A nanobody against a cytochrome c domain from Acidiferrobacter

A loop histidine, flanked in sequence by proline and alanine, was the most distinctive residue of the site on this target, a cytochrome c domain-containing protein from Acidiferrobacter sp. SPIII_3. Its ring offered both a flat surface for packing and nitrogen atoms for hydrogen bonding. All structures and changes in binding described here were computed, and none was measured.

Target sequence: MAPPVAAPGQSANPKLVAAGRKLFMGGKIADHLPACMACHGATGRGLLPWFPRLAGQHQAYVIAQLQAFKDKTRTNDPHAIMRTVAGKLSTAQMTALAAYVHTL

Starting nanobody: DVQLVESGGGLVQPGGSLRLSCAASGDLSGVLLMGWYRQAPGKQRELVATIIIGGLLNYADSVKGRFTISRDNAKNTVYLQMNSLRPEDTAVYYCNAFIRRSLNYAVDYWGQGTLVTVSS

Computed backbone of the complex, before any changes:
């Protein structure tokens, strides 16, 4: 019954969510990592069919898909764009991004 | 309303070098990546090198260490420096731009291609 605003994940991990937001909105210039929102939109709604909706997605699923792109076991991305992006992400960065997009 | 014009292809001996250029014109707002693909006779078009917004580079394993993609933003031109060329690099090389046109779609633009022949 409780609304999503009380979800433990967002309130329990504010530092992690903030780290994820920074990466999502601005990328990391030192690594040439683009902002995720450039393709997925500022609200995480995506751009089908190429850039799926991330808003509200389960954290474990997001981490698994980013790892699959990095490992090249998921290869359905246009121009290898997500395989290239995920190749620059650490596990910590994947976890932070997953925590942030879950709050969207 | 985007044009991509490749140049720099030609005939070269194994071990030689070529530099391909792709001059882009038109409405370049929304570019997500630019890159080079190639298609050899009887084969499917394959990714050679891409540069993503922000500068992130990707190369096919077969060309790593030999090819370098770069971009001159002031000239809207993407380059492919090809060194240590091999006969298996023989192909038509196509410039690509992948551009977001709205919240709802993105479009691929392709050049006409430039032929690279590596033959002794």
């Amino acid at each position: 019954m409780a609304p999503p605003v009380a979800a433990p994940g967002q309130s329990a991990n504010p530092k992690l969510v903030a780290a994820g937001r920074k990466l999502f909105m601005g990328g990391k210039i030192a690594d040439h990592l683009p902002a995720c929102m450039a393709c997925h939109g500022a609200t995480g709604r995506g751009l089908l069919p190429w850039f799926p909706r991330l808003a509200g997605q389960h954290q474990a699923y997001v981490i698994a898909q980013l790892q699959a792109f990095k490992d090249k076991t998921r290869t359905n991305d246009p121009h290898a764009i997500m395989r290239t992006v995920a190749g620059k992400l650490s596990t910590a960065q994947m976890t932070a991004l997953a925590a942030y997009v879950h709050t969207l | 309303d985007v044009q991509l014009v490749e140049s720099g292809g030609g005939l070269v001996q194994p071990g030689g070098s070529l530099r391909l250029s792709c001059a882009a014109s038109g409405d370049l707002s929304g570019v997500l990546l630019m890159g080079w693909y190639r298609q050899a006779p009887g084969k499917q078009r394959e990714l050679v090198a891409t540069i993503i917004i922000g500068g992130l580079l990707n190369y096919a394993d077969s060309v790593k260490g030999r090819f370098t993609i770069s971009r001159d933003n002031a000239k809207n031109t993407v380059y492919l420096q090809m060194n240590s060329l091999r006969p298996e690099d023989t192909a038509v090389y196509y410039c690509n731009a992948f551009i977001r046109r709205s919240l709802n779609y993105a479009v691929d633009y392709w050049g006409q291609g430039t032929l690279v022949t590596v033959s002794s």

Residues are numbered sequentially along each chain, not by an antibody scheme, and every swap is in the binder. In the starting model, the histidine, target H79, formed hydrogen bonds with binder Y37 and D108. CDR3 lay against target W50 and F51, while CDR2 reached across target H32, P34 and the helix bearing I81, T84 and K88. Each variant was compared with the parent sequence, meaning the best design up to that point.

The variant L32I/I52L/I53M far outperformed the starting design in silico and became the parent sequence. In CDR1, I32 kept target F51 but let go of C39. In CDR2, L52 retained target I81 and exchanged T84 for P34, while M53 added target A38 to its contact with P34. Binder F98 also gained target I81 and lost P78. Reshaped nonpolar side chains probably fitted this surface better, although no single swap could be credited.

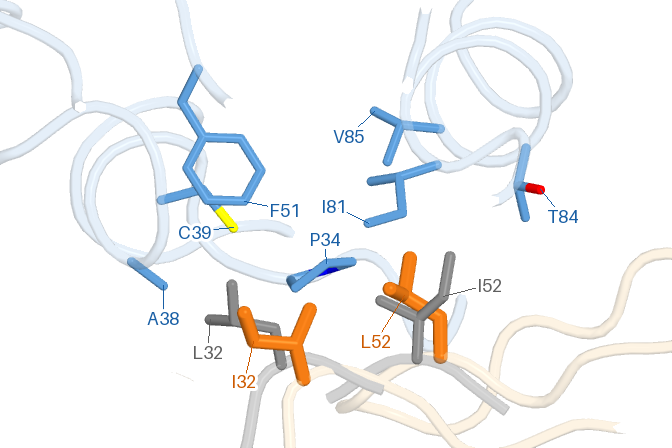
I52L and L32I near target P34, C39, F51 and I81, with old side chains in gray, new ones in orange and target residues in blue. Throughout, dashed lines are the polar contacts of just the one model drawn; only those that persist from model to model count as bonds in the text.

N104D/D108F was strongly disfavored by the calculation. Binder N104 had only grazed the target, but D108 had hydrogen-bonded to target H79, which phenylalanine cannot do. The variant had no reliable pose, so the harm could not be divided between that loss and the new charge at 104.

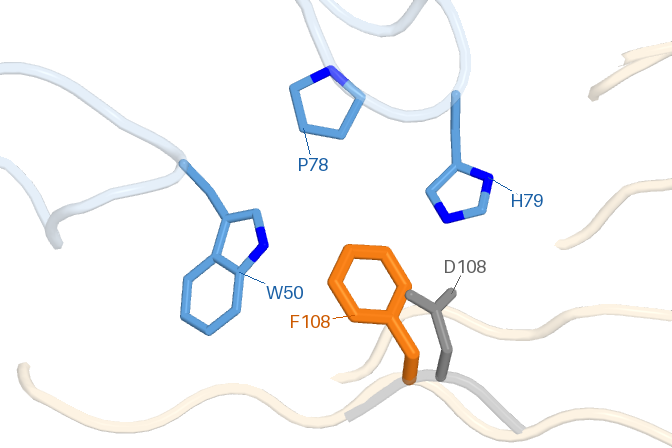
D108F with target W50, P78 and H79.

With L33T/F98N, the modelled interface deteriorated sharply. Binder residue 33 moved from target H79 to I81, and N98 kept target W50 and H79 but lost F51 and I81. New backbone hydrogen bonds from CDR3 to target L48 did not compensate. Small polar groups were probably poor substitutes for nonpolar bulk here.

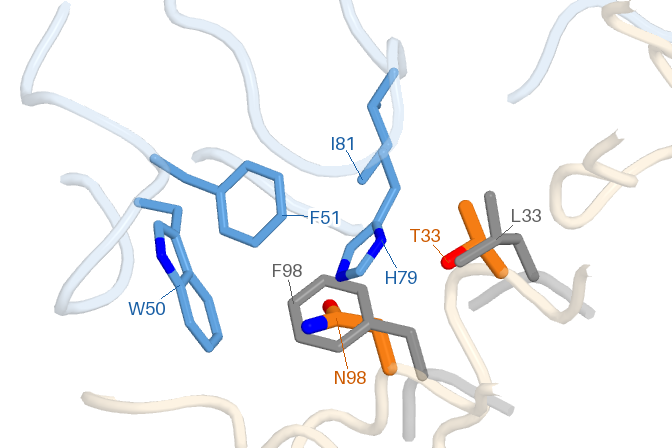
F98N and L33T among target W50, F51, H79 and I81.

I32L/Y105H/A106S was a much poorer predicted binder. Binder residue 32 still met target F51, but H105 and S106 gave up the packing that tyrosine and alanine had made on target W50. Uncovering that indole ring was a plausible cause.

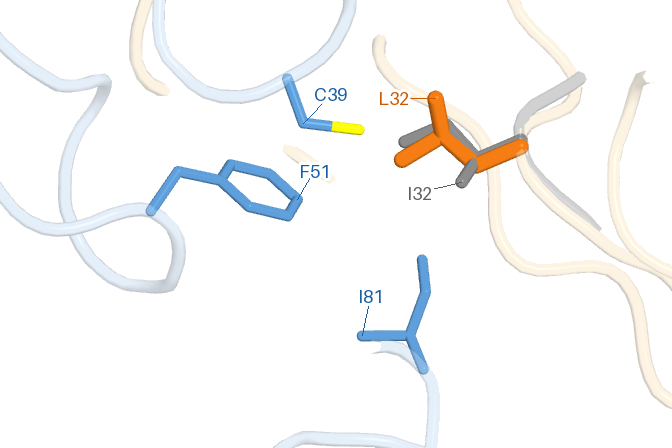
I32L beside target C39, F51 and I81.

The calculation favored L33I/N104A, which became the parent sequence. Binder I33 touched both target H79 and I81, where leucine had touched only the histidine. A104, like the asparagine before it, lay at the margin. Binder N96 gained a hydrogen bond to target H79 as binder L47 lost contact with it. The contacts suggested a better fit for the branched isoleucine, but the two swaps were not separated.

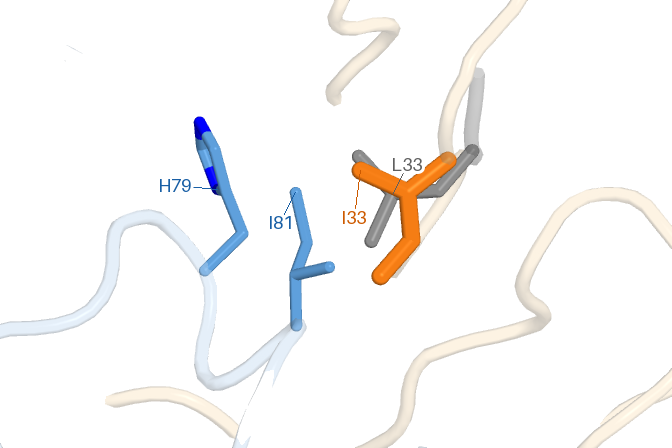
L33I next to target H79 and I81.

R100D was expected to be a far weaker binder. The CDR3 arginine had hydrogen-bonded to the backbone of target A38, and with aspartate no dependable pose emerged. A short, negatively charged side chain was probably ill suited to the backbone carbonyls and nonpolar groups nearby.

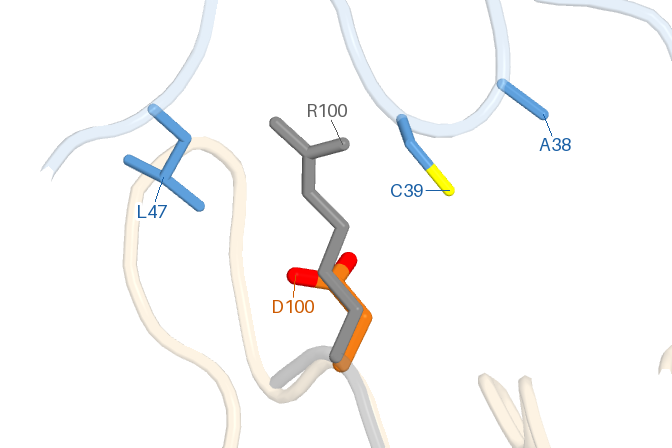
R100D, laid onto the parent's pose, with target A38, C39 and L47.

I32L/D108R underperformed badly in silico. Binder L32 added target C39 to its contact with F51, but R108 lay against target W50 instead of hydrogen-bonding to H79. Binder Y37 also shifted its hydrogen bond from that histidine's side chain to its backbone. The disturbed polar contacts may have outweighed the extra packing.

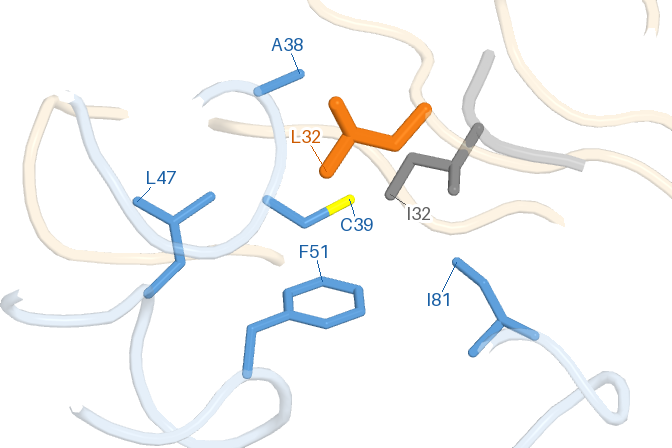
I32L near target A38, C39, L47, F51 and I81.

L56I/S102I/A106N was a poorer predicted binder. Binder I56 kept leucine's partners, target H32, L33, T84 and K88, while I102 made no lasting contact and N106 lost alanine's hold on target W50. The salt bridge from binder D61 to target K72 also disappeared, as did the R100 hydrogen bond, leaving several possible causes.

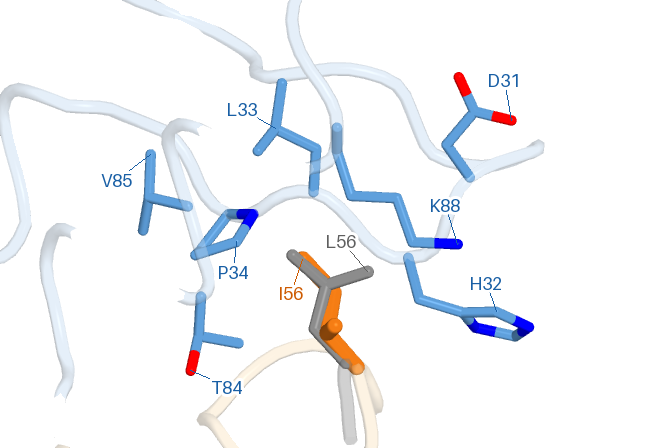
L56I with target H32, L33, T84 and K88.

The modelled interface deteriorated greatly with G55A/A106S. Binder A55 gained packing on target H32, but neighboring G54 lost its backbone hydrogen bond to that residue. In CDR3, S106 only brushed target W50, and Y105 came away from it too. Each small addition, a methyl or a hydroxyl, may have upset a closely fitted loop.

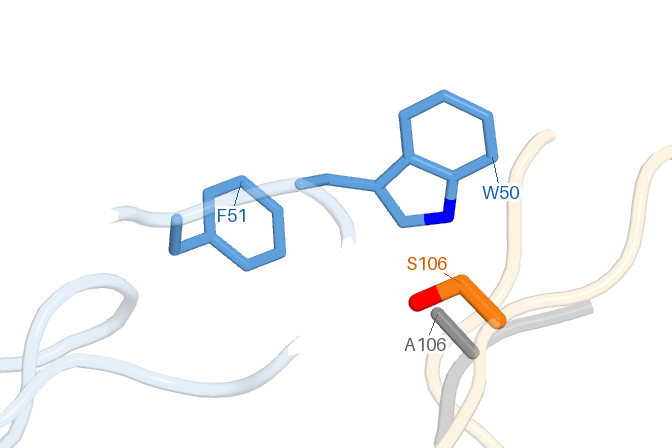
A106S beside target W50 and F51.

R100L outperformed the parent sequence in silico and replaced it. Leucine gave up the hydrogen bond to target A38 and only lightly touched A38, L47 and F51, while binder I32 regained target C39 and F98 regained target P78. The arginine's bond was thus dispensable in the model. An uncharged, nonpolar residue may have allowed its neighbors to settle closer.

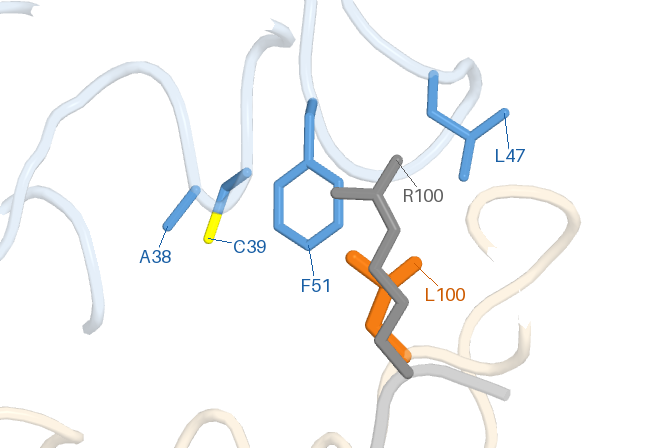
R100L among target A38, C39, L47 and F51.

L52R/L100Q/Y105G was expected to be a much weaker binder. It put a charge where binder L52 had met target P34 and I81, made position 100 polar, and removed the ring that had rested on target W50. No trustworthy pose remained to show which mattered most.

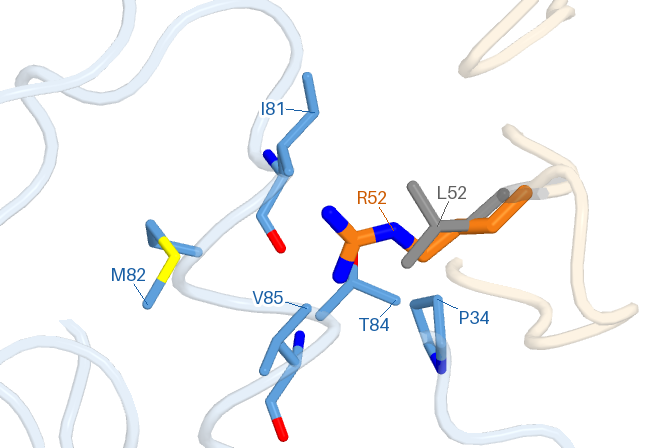
L52R, laid onto the parent's pose, with target P34, I81, T84 and V85.

G55F was disfavored by the calculation. The new ring packed against target H32 and P34, where glycine had hardly touched. However, binder G54 lost its backbone hydrogen bond to target H32, L52 lost target P34, and M53 lost target A38. Alanine at 55 had been accompanied by loss of the same bond, suggesting that this CDR2 turn fitted best with glycine.

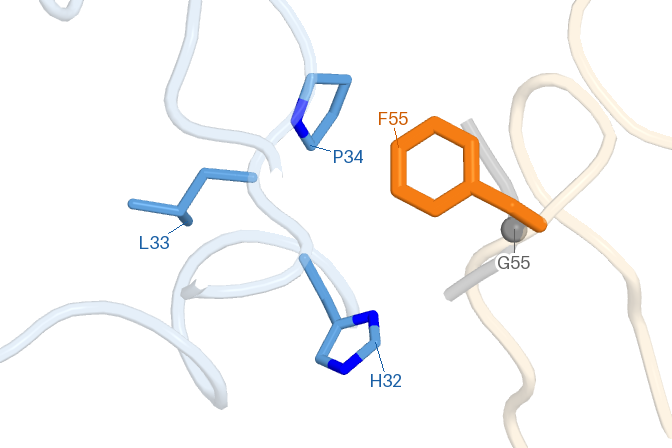
G55F against target H32, L33 and P34.

I32N/A104D fell far below the parent sequence in silico. Binder N32 made no stable contact where isoleucine had covered target C39 and F51, and D104 stayed peripheral. Binder I33 lost target H79, and M53 lost target P34 and A38. A polar amide on this nonpolar patch may have loosened the surrounding packing, though the added charge could also have contributed.

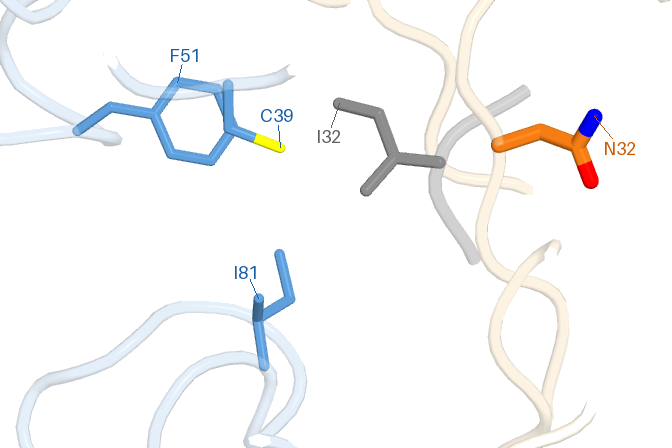
I32N near target C39, F51 and I81.

T50F/N58P/F98L was a far poorer predicted binder. Binder T50 had skimmed target H79 and T84, N58 had rested on T84, and F98 had spanned target W50, F51, P78, H79 and I81. The variant could not be placed with confidence. Added bulk, a backbone constrained by proline and loss of the central ring were all possible explanations.

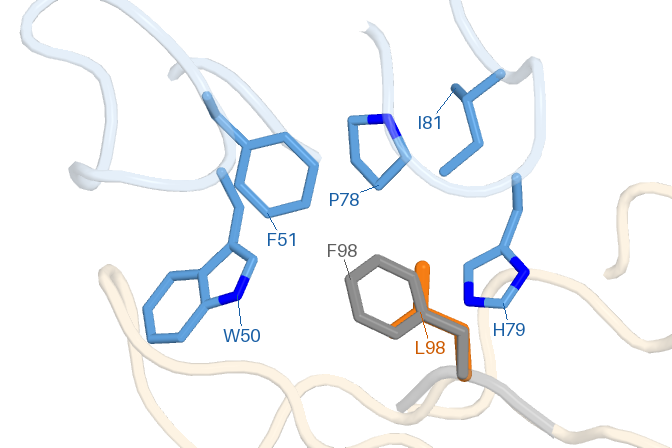
F98L, laid onto the parent's pose, with target W50, F51, P78, H79 and I81.

The calculation heavily disfavored G54S/L56I. Binder S54 preserved the backbone hydrogen bond to target H32, added another through its hydroxyl, and touched target P34. Meanwhile I56 lost target L33, and M53 came off target P34 and A38. The extra hydrogen bond apparently did not repay the lost nonpolar packing.

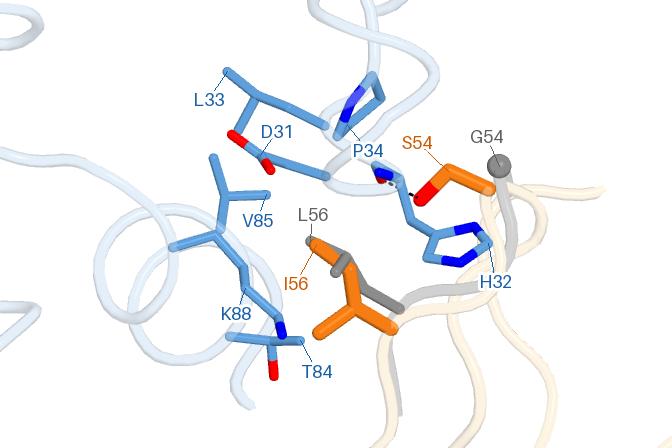
L56I and G54S near target H32, L33, P34, T84 and K88.

With I33V/N96Y, the modelled interface became much worse. The nanobody adopted a different pose, in which V33 had lost target H79 and I81, and Y96 merely grazed target P34 in place of asparagine's hydrogen bond to H79. Both swaps altered partners of the histidine, which may explain the rearrangement.

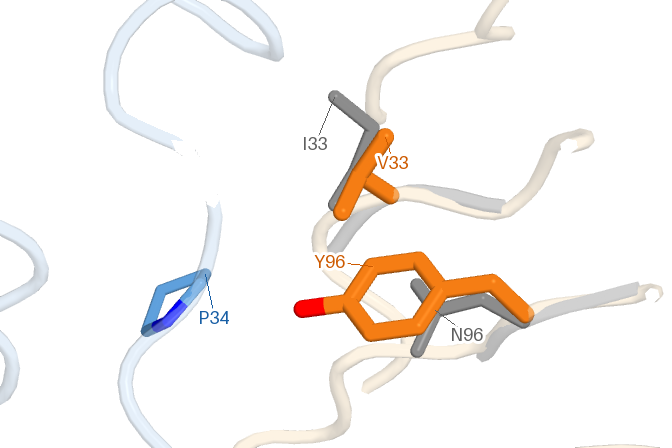
I33V and N96Y with target P34, the parent binder laid onto the new pose.

L52N was expected to bind far more weakly. Leucine had packed on target P34 and I81, whereas asparagine made only glancing contacts. The pose shifted, and binder F98 lost target I81. Because the two side chains are broadly similar in shape, this single swap pointed to a need for nonpolar character at 52.

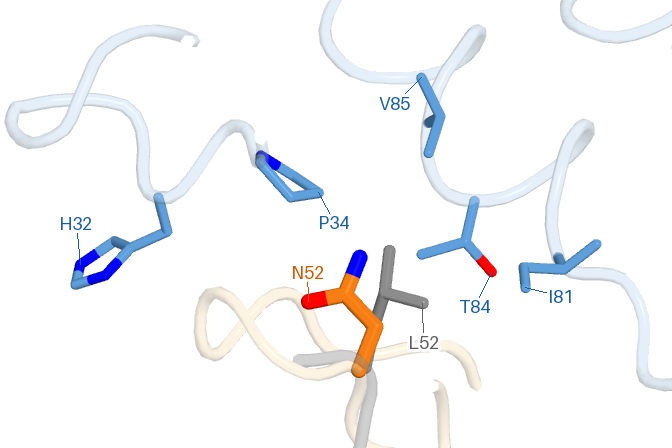
L52N among target H32, P34, I81, T84 and V85.

L57G/N96S/L100G underperformed by a wide margin in silico. Binder L57 and L100 had touched the target only lightly, and N96 had hydrogen-bonded to target H79. No credible pose was found. Glycines may have made the loops too flexible, or serine may have been too short to reach the histidine.

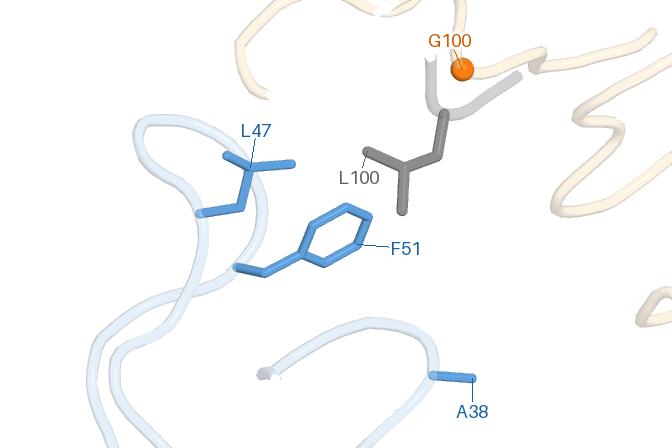
L100G with target A38, L47 and F51.

L52F/D108N was a much poorer predicted binder. It enlarged the side chain between target P34 and I81 and neutralized an acidic partner of target H79. Without a reliable pose, crowding could not be distinguished from loss of the charge.

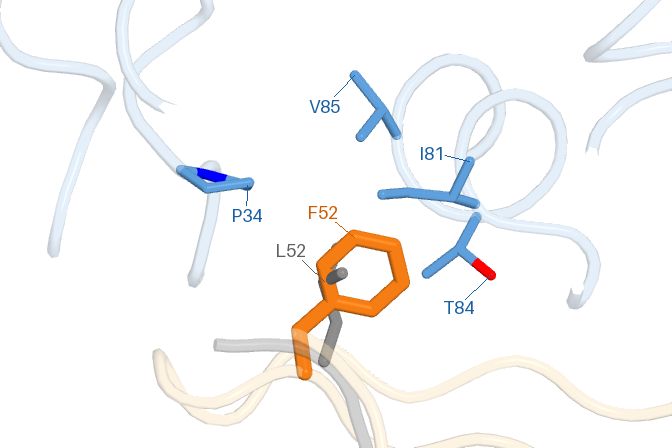
L52F, laid onto the parent's pose, with target P34, I81, T84 and V85.

The best design overall was therefore the R100L variant, carrying L32I/L33I/I52L/I53M/R100L/N104A relative to the start. It had a confidently modelled interface and was expected to be a much stronger binder than the starting nanobody.

Final sequence: DVQLVESGGGLVQPGGSLRLSCAASGDLSGVIIMGWYRQAPGKQRELVATILMGGLLNYADSVKGRFTISRDNAKNTVYLQMNSLRPEDTAVYYCNAFILRSLAYAVDYWGQGTLVTVSS

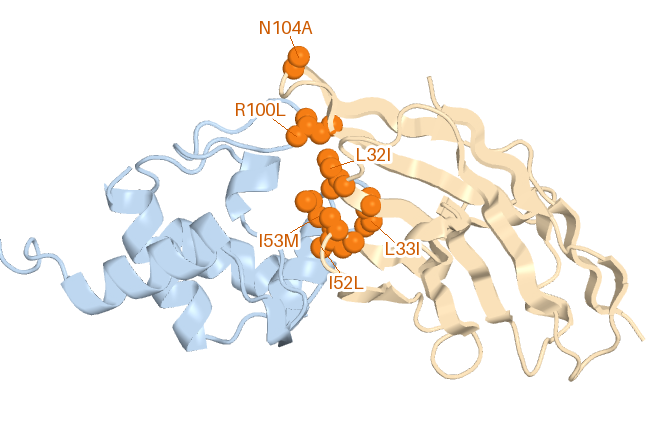
The final complex, with the target in pale blue, the binder in pale orange and side chains that differ from the start as orange spheres.

The predictions favored a binder that surrounded target H79 with hydrogen-bonding partners, here Y37, N96 and D108, and covered the adjacent surface with nonpolar side chains. Binder F98 supplied the central aromatic ring. Isoleucine at 32 covered target C39 and F51, isoleucine at 33 met target H79 and I81, and Y105 and A106 lay on target W50. In CDR2, the preferred arrangement was leucine at 52 and methionine at 53 around target P34, glycines at 54 and 55 beside target H32, and leucine at 56 reaching target T84 and K88. Leucine was preferred to either arginine or aspartate at 100.

The calculation disfavored polar or charged residues on the nonpolar patches, side chains added to the glycine turn, and variants that replaced N96 or D108. The evidence was most direct at binder positions 52, 55 and 100, where swaps were made alone. Elsewhere it rested on combinations, which suggested that a new contact was seldom worthwhile if it displaced the packing around it.